Engineer: What surface of the target does this nanobody cover?

Analyst: It lies across the end of a strand, a loop containing two prolines, and the helix and loop that follow. The target is UPF0125 protein F4029_05490 from Gammaproteobacteria. Every structure here is a model, and every binding outcome is predicted from those models rather than measured.

Engineer: The target sequence is MKVEVICATAEAVSAEILDLPEGTPLGEAVRASRFASTPAAAYAVFGKVANADRVLEDGDRIELLRELVIDPKNARRLRADDAASSRQ

The starting nanobody, numbered straight along its chain rather than by an antibody scheme, is QVQLQESGGGLVQAGGSLRLSCAASRSISGNYFMNWYRQPPGMQRELVATIFDSGNTIYADSVKGRFTISRDRARNTVYLQMNSLKPEDTGVYYCNAVVTNYGRGTADDYWGQGTQVTVSS

Modelled complex:
């Protein structure tokens, strides 16, 4: 399964294509990427906010969202799905 | 370069158990994840299980509840415990390591040569 992980800045877009097992969740894809330590306020798949537990499909494009312009709906959804990150 | 060697295959009766081992020739630096694949006779290679660097795991639906992937980092070895084996589990089992290279753009991909598992009815 191939997925793309993207981090955009005002000046550049950094991207990496990963070949991952089918069934890989979004959080594991980011951890496997060169962006594993990059801070992100949220993640998106094809422009829609997604959580770390989202199971990826072939051809998915993950975007790290660094800027914090979060409306209340998205903030509530992100907080509800953040349980895995609190379990270190 | 990392070399992978599978072991622990053999002939077993249906309902039996086997444990496969995959030893890496040296410690893998950086982030990596390990896979077990199998190739049934005359069929395509299929994913069986994955263990990520985090310790999180994935299983194919056909093996969930019967197979367990685990890792011993000190021994550079990954295991596949296979319980309640069925004739359809017959095939060549391959170990695969995917090493992610932070800041290098591409991952390195390593394969073992395989170990035969035969489950008789």
């Amino acid at each position: 399964m191939k997925v793309e992980v993207i981090c955009a800045t005002a000046e550049a877009v950094s991207a990496e294509i990963l070949d991952l097992p089918e069934g890989t969740p979004l959080g594991e894809a980011v951890r496997a990427s060169r962006f594993a330590s990059t801070p992100a306020a949220a993640y998106a798949v094809f422009g829609k906010v997604a959580n770390a537990d989202r199971v990826l499909e072939d051809g998915d494009r993950i975007e790290l969202l660094r800027e914090l312009v979060i409306d209340p709906k998205n903030a509530r959804r992100l907080r509800a799905d953040d349980a895995a990150s609190s379990r270190q | 370069q990392v070399q992978l060697q599978e072991s622990g295959g053999g002939l077993v009766q249906a309902g039996g158990s086997l444990r496969l081992s995959c030893a890496a020739s040296r410690s893998i630096s950086g982030n990596y994840f390990m896979n077990w694949y199998r190739q049934p006779p005359g069929m395509q290679r299929e994913l069986v299980a994955t263990i990520f660097d985090s310790g999180n795991t994935i299983y194919a639906d056909s093996v969930k509840g019967r197979f367990t992937i685990s890792r011993d980092r000190a021994r550079n070895t990954v295991y596949l415990q296979m319980n309640s084996l069925k004739p359809e589990d017959t095939g060549v089992y391959y170990c695969n390591a995917v090493v992610t290279n932070y800041g290098r753009g591409t991952a390195d991909d390593y394969w073992g040569q395989g170990t035969q598992v035969t489950v008789s009815s």

How do they meet?

Analyst: Binder F33 rests on target L20 and P21, and binder L47 and T50 also touch P21. In CDR2, F52 lies against target T24 and E28, S54 and N56 hydrogen-bond to E28, and I58 covers G23. Binder N31 and T100 hydrogen-bond to the backbone of target R31 and A32 respectively, while binder Y102 meets target R34 and A36.

Engineer: Each trial is compared with the parent, the best design so far. What does T50I do?

Analyst: It is predicted to weaken binding. In the parent this CDR2 threonine sits against target P21, but the variant has no reliable placement. Isoleucine might seem a natural partner for proline, so perhaps the space is too tight or the hydroxyl matters.

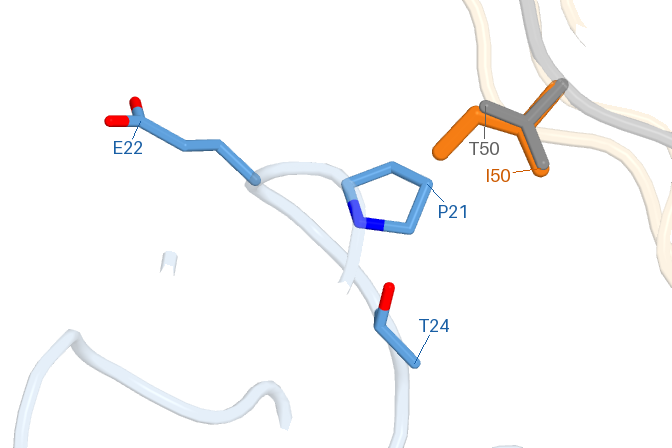
T50I overlaid on the parent's pose near target P21, E22 and T24, with the old side chain gray, the new one orange and target residues blue. Dashes in these pictures mark polar contacts in a single prediction; a bond that most other predictions lack is treated as absent in the text.

Engineer: And T100R, in CDR3?

Analyst: The modelled interaction gets stronger. Threonine touches target A32 and bonds to its backbone, whereas arginine reaches the strand and forms a salt bridge with target E16. Its length and positive charge probably explain the gain. T100R is carried forward.

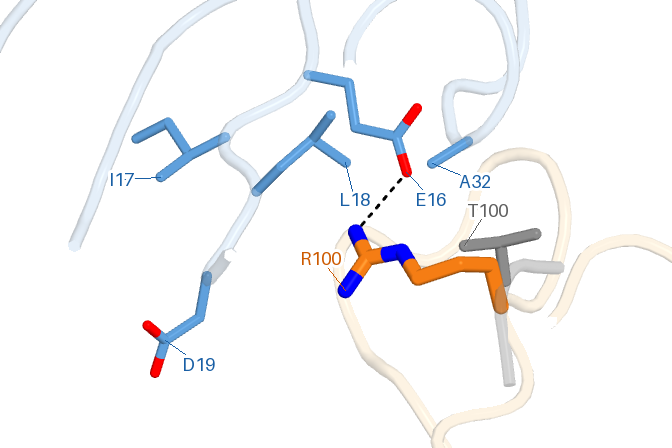
T100R with target E16, L18 and A32.

Engineer: What happens with F52L?

Analyst: Computed binding goes down sharply. The parent's phenylalanine spreads over target T24 and E28, and with leucine the complex is too uncertain to read. A broad, flat ring probably covers this junction of loop and helix better than a smaller, branched side chain.

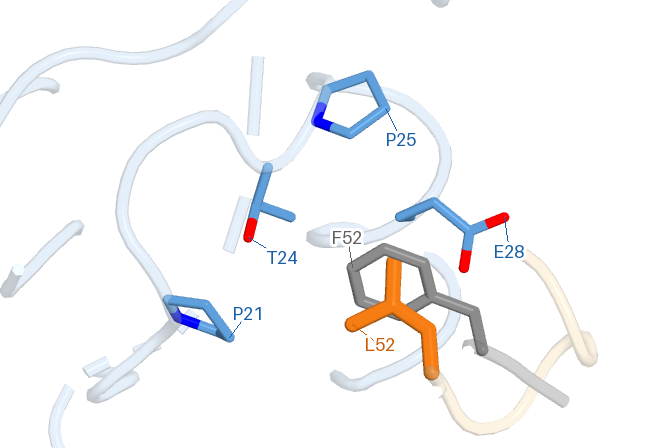
F52L with target P21, T24, P25 and E28.

Engineer: How does N56A fare?

Analyst: It is a poorer predicted binder. Asparagine and alanine both touch target E28 from this CDR2 position, so the contacts don't explain the drop. Alanine may simply offer too little surface.

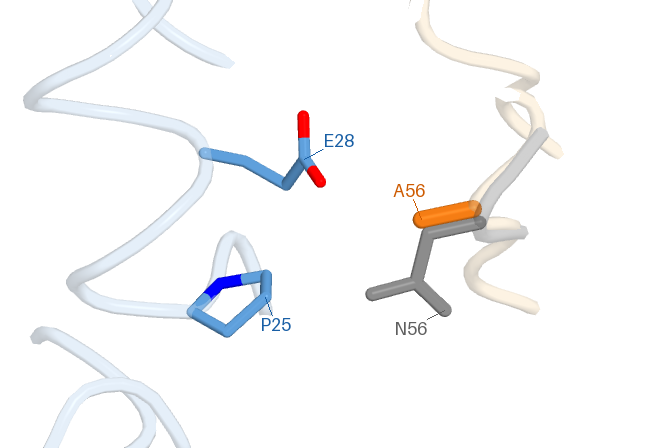
N56A beside target P25 and E28.

Engineer: What about I58E?

Analyst: The modelled interaction gets much weaker. Binder I58 lies over target G23, where the absence of a side chain lets a nonpolar group approach the backbone. The glutamate variant finds no dependable pose, plausibly because it puts a negative charge on that patch, close to target E22.

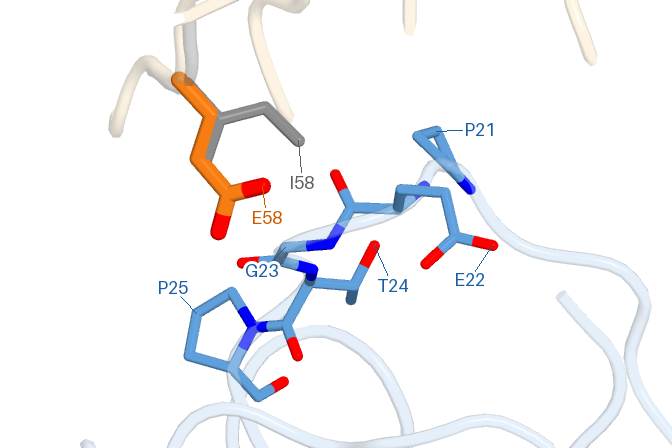
I58E overlaid on the parent's pose along target P21 to P25.

Engineer: Does S54N change anything?

Analyst: It underperforms badly in silico. The parent's serine hydrogen-bonds to target E28 and touches target R31. Asparagine can also donate hydrogen bonds, yet the variant cannot be placed with confidence. I infer that this CDR2 site needs the short reach of a hydroxyl.

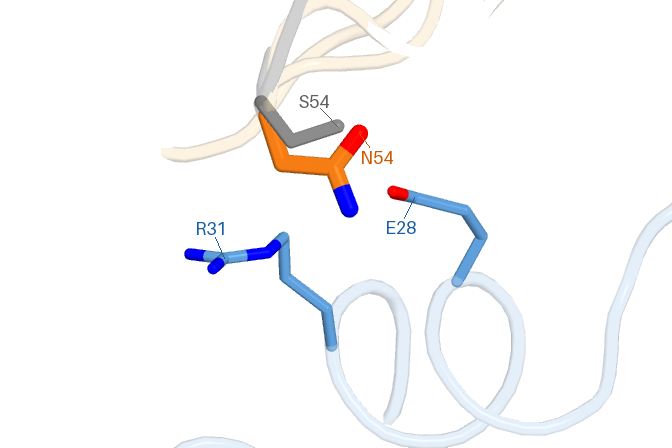
S54N overlaid on the parent's pose beside target E28 and R31.

Engineer: Where does Y102R leave us?

Analyst: With a poorer predicted binder. In the parent, this CDR3 tyrosine leans on target S33 and R34, while the variant's position is unresolved. Trading a ring for a positive charge beside a target arginine could both cost surface contact and add repulsion.

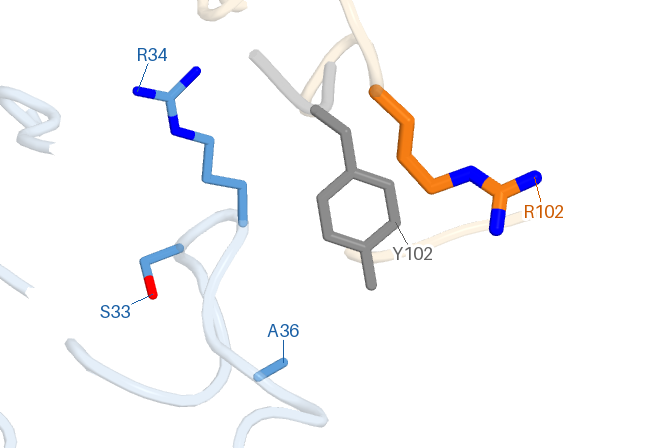
Y102R with target S33, R34 and A36.

Engineer: What comes of R100D?

Analyst: Computed binding falls steeply. The arginine that pairs with target E16 is gone, and no trustworthy pose emerges. Aspartate is short and shares the glutamate's charge, so attraction has probably given way to repulsion.

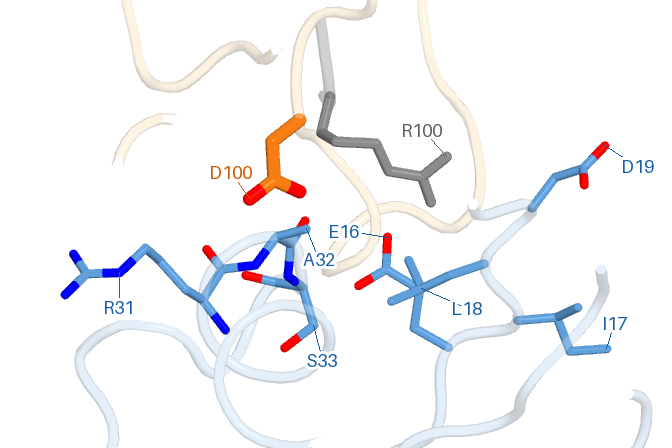
R100D overlaid on the parent's pose near target E16, L18 and A32.

Engineer: And A107L?

Analyst: It outperforms the parent in silico. This CDR3 alanine makes no lasting contact, but leucine reaches target L18 on the strand. Bringing the leucines together likely shields nonpolar surface from water. The parent now carries T100R/A107L.

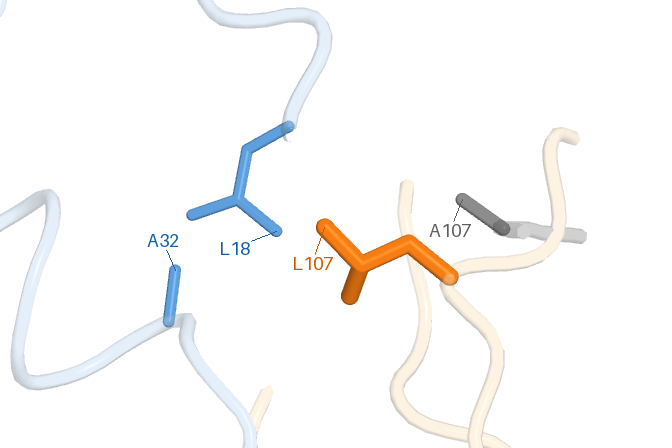
A107L with target L18 and A32.

Engineer: What does R100L do on that parent?

Analyst: It is predicted to weaken binding greatly. Here the arginine both bridges to target E16 and hydrogen-bonds to the backbone of target A32. A leucine side chain can do neither, and the modelled arrangement becomes unreliable. Bulk alone seems no substitute for polar groups suited to these partners.

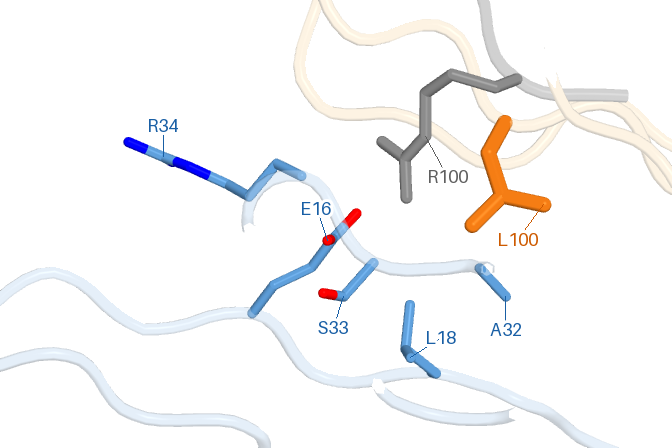
R100L overlaid on the parent's pose near target E16, L18 and A32.

Engineer: How about N31Y, in CDR1?

Analyst: Computed binding goes up. Asparagine hydrogen-bonds to the backbone of target R31, whereas tyrosine lies against R31 and A32 on the helix. Binder N56 also loses a hydrogen bond to target E28, so the ring's coverage apparently outweighs the polar contacts given up. The parent becomes N31Y/T100R/A107L.

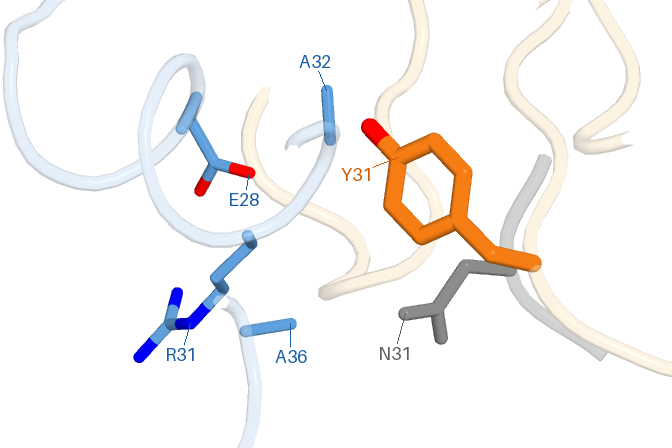
N31Y with target E28, R31, A32 and A36.

Engineer: What is the effect of T106G?

Analyst: Predicted binding stays about level. This CDR3 threonine has no persistent partner, while glycine makes a backbone hydrogen bond to target E16, and binder N56 regains its bond to target E28. Extra loop flexibility might offset those gains, but the contacts don't settle it. The parent keeps threonine.

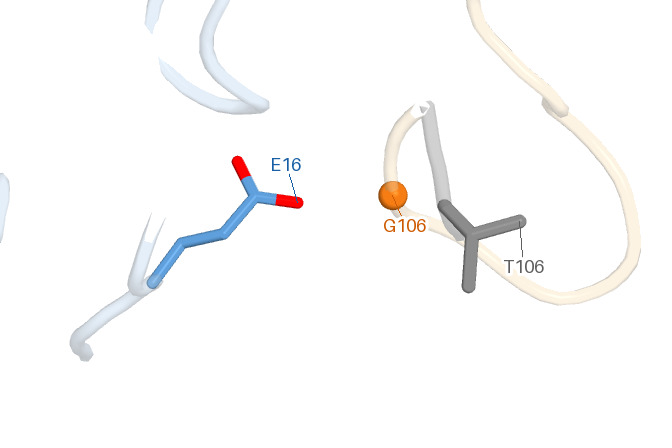
T106G beside target E16.

Engineer: And Y31M?

Analyst: It is a much poorer predicted binder. Methionine holds no steady contact, so tyrosine's fit against target R31 and A32 is lost. Binder Y32 now touches A32 and binder N56 bonds to target E28, without making up the difference. A flexible nonpolar chain seems unable to replace the rigid ring.

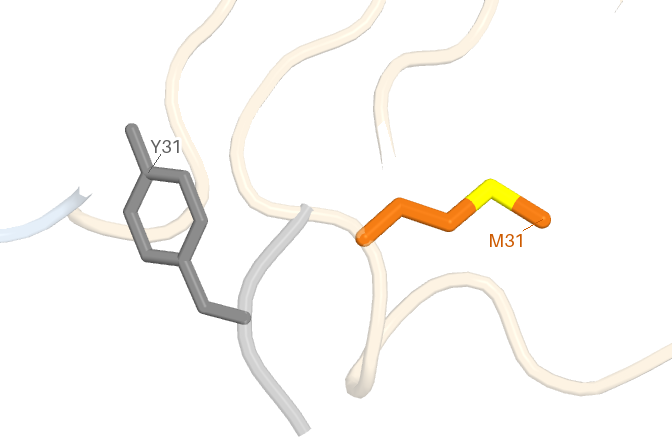
Y31M with the parent overlaid on the variant's pose and no target residue near enough to draw.

Engineer: What does F52K give?

Analyst: A far weaker modelled interaction. Phenylalanine covers target T24, P25 and E28 in this parent, and the lysine variant has no credible pose. Lysine could in principle pair with E28, but the site appears to value a flat nonpolar face over an opposite charge.

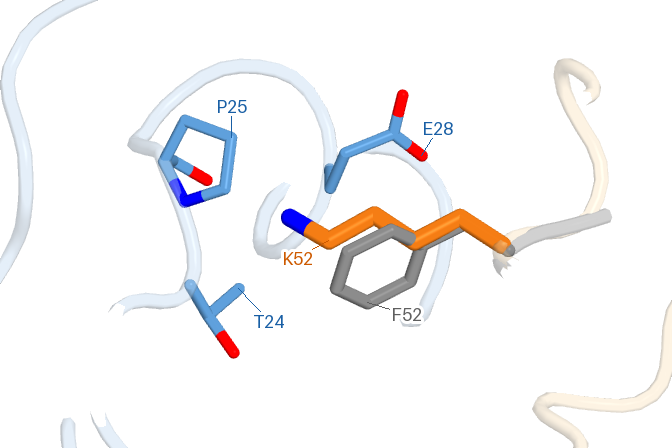
F52K overlaid on the parent's pose near target T24, P25 and E28.

Engineer: How does G103W compare?

Analyst: It performs about the same in silico and is not kept. Neither glycine nor tryptophan engages the target consistently from this part of CDR3, so the large ring presumably has nothing to cover.

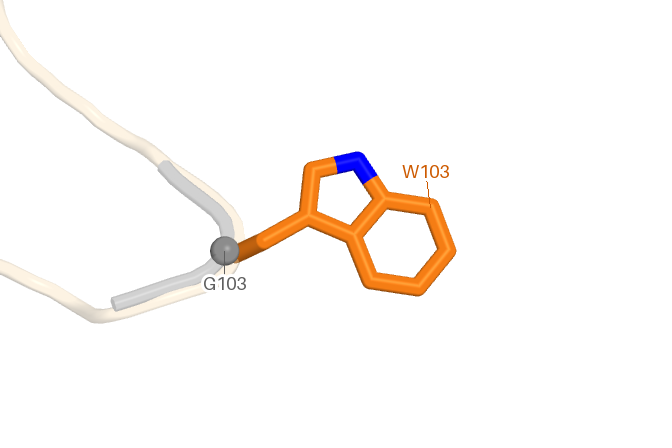
G103W, with no target residue close enough to draw.

Engineer: What about F52L on the current parent?

Analyst: Computed binding goes down, though less severely than on the earlier parent. Leucine keeps target T24 and E28 but loses P25, and binder L47 comes away from target P21. Binder Y31 now touches and hydrogen-bonds to E28, as the backbone of binder D53 also bonds to it. Those additions seem not to repay the lost cover over the prolines.

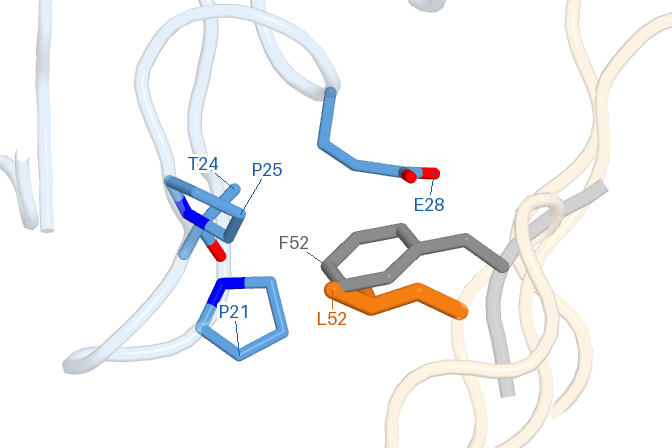
F52L with target P21, T24, P25 and E28.

Engineer: And D109N?

Analyst: The modelled interaction is essentially unchanged, so aspartate stays. Neither residue has a regular target partner at this CDR3 position, which probably explains why removing the charge matters so little.

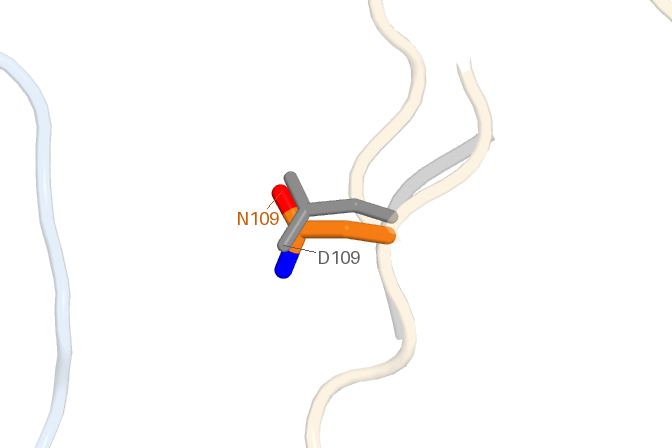
D109N, with no target residue within drawing range.

Engineer: What happens with L107K?

Analyst: It is predicted to weaken binding substantially. Leucine's contact with target L18 disappears, and lysine only grazes target D19. Binder Y31 and N56 gain hydrogen bonds to target E28, and binder Y102 gains contact with target R34, but these don't compensate. That supports nonpolar contact as the reason leucine helps.

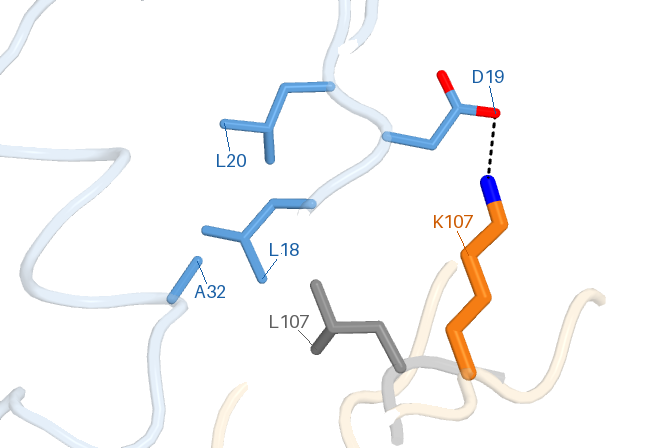
L107K with target L18, D19, L20 and A32.

Engineer: How does N56Y do?

Analyst: Computed binding holds roughly steady. Asparagine only brushes target P25 and E28 in this parent, while tyrosine settles against both and binder F52 gains contact with target P21. The contacts don't explain why that brings no benefit. The substitution is not carried forward.

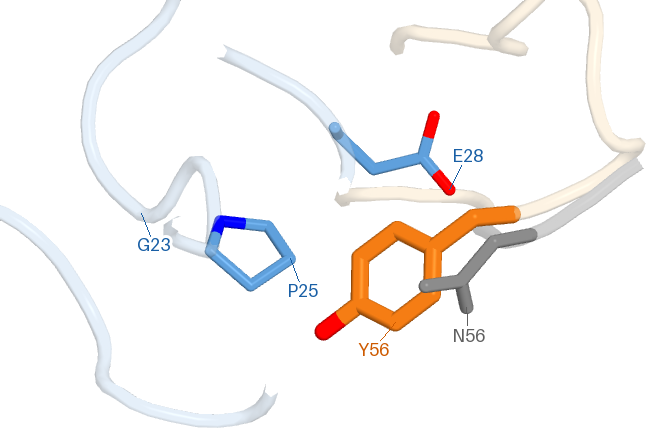
N56Y with target G23, P25 and E28.

Engineer: Which design comes out best overall?

Analyst: N31Y/T100R/A107L, a far better predicted binder than the starting nanobody, with a confidently modelled interface. Its sequence is QVQLQESGGGLVQAGGSLRLSCAASRSISGYYFMNWYRQPPGMQRELVATIFDSGNTIYADSVKGRFTISRDRARNTVYLQMNSLKPEDTGVYYCNAVVRNYGRGTLDDYWGQGTQVTVSS

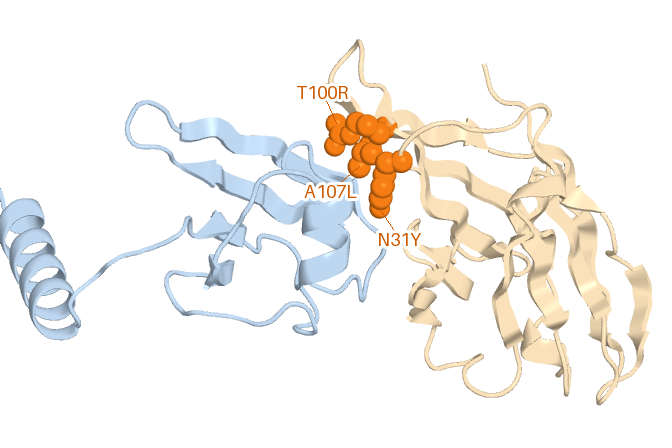
The final complex, with the target pale blue, the binder pale orange and the side chains of N31Y/T100R/A107L as orange spheres.

Engineer: So what does this target want from a binder?

Analyst: The predictions favor nonpolar and aromatic cover with well-placed polar anchors. On the target's proline loop, that means an aromatic ring at binder position 52 over T24, P25 and the adjoining E28, and a nonpolar residue at 58 over G23. Binder F33, L47 and T50 surround target P21, though only T50 is tested. On the helix, they favor tyrosine at binder position 31 against target R31 and A32, and a small serine at 54 bonding to E28. On the strand, they favor arginine at binder position 100 paired with target E16, and leucine at 107 against L18.

They argue against charges at binder positions 52, 58 and 107, leucine for the ring at 52, methionine at 31, and aspartate or leucine at 100. Enlarging T50 or S54, trimming N56 to alanine and putting arginine at 102 are also disfavored. The substitutions tried at 103, 106 and 109 make little difference, and extra contacts alone do not guarantee stronger predicted binding.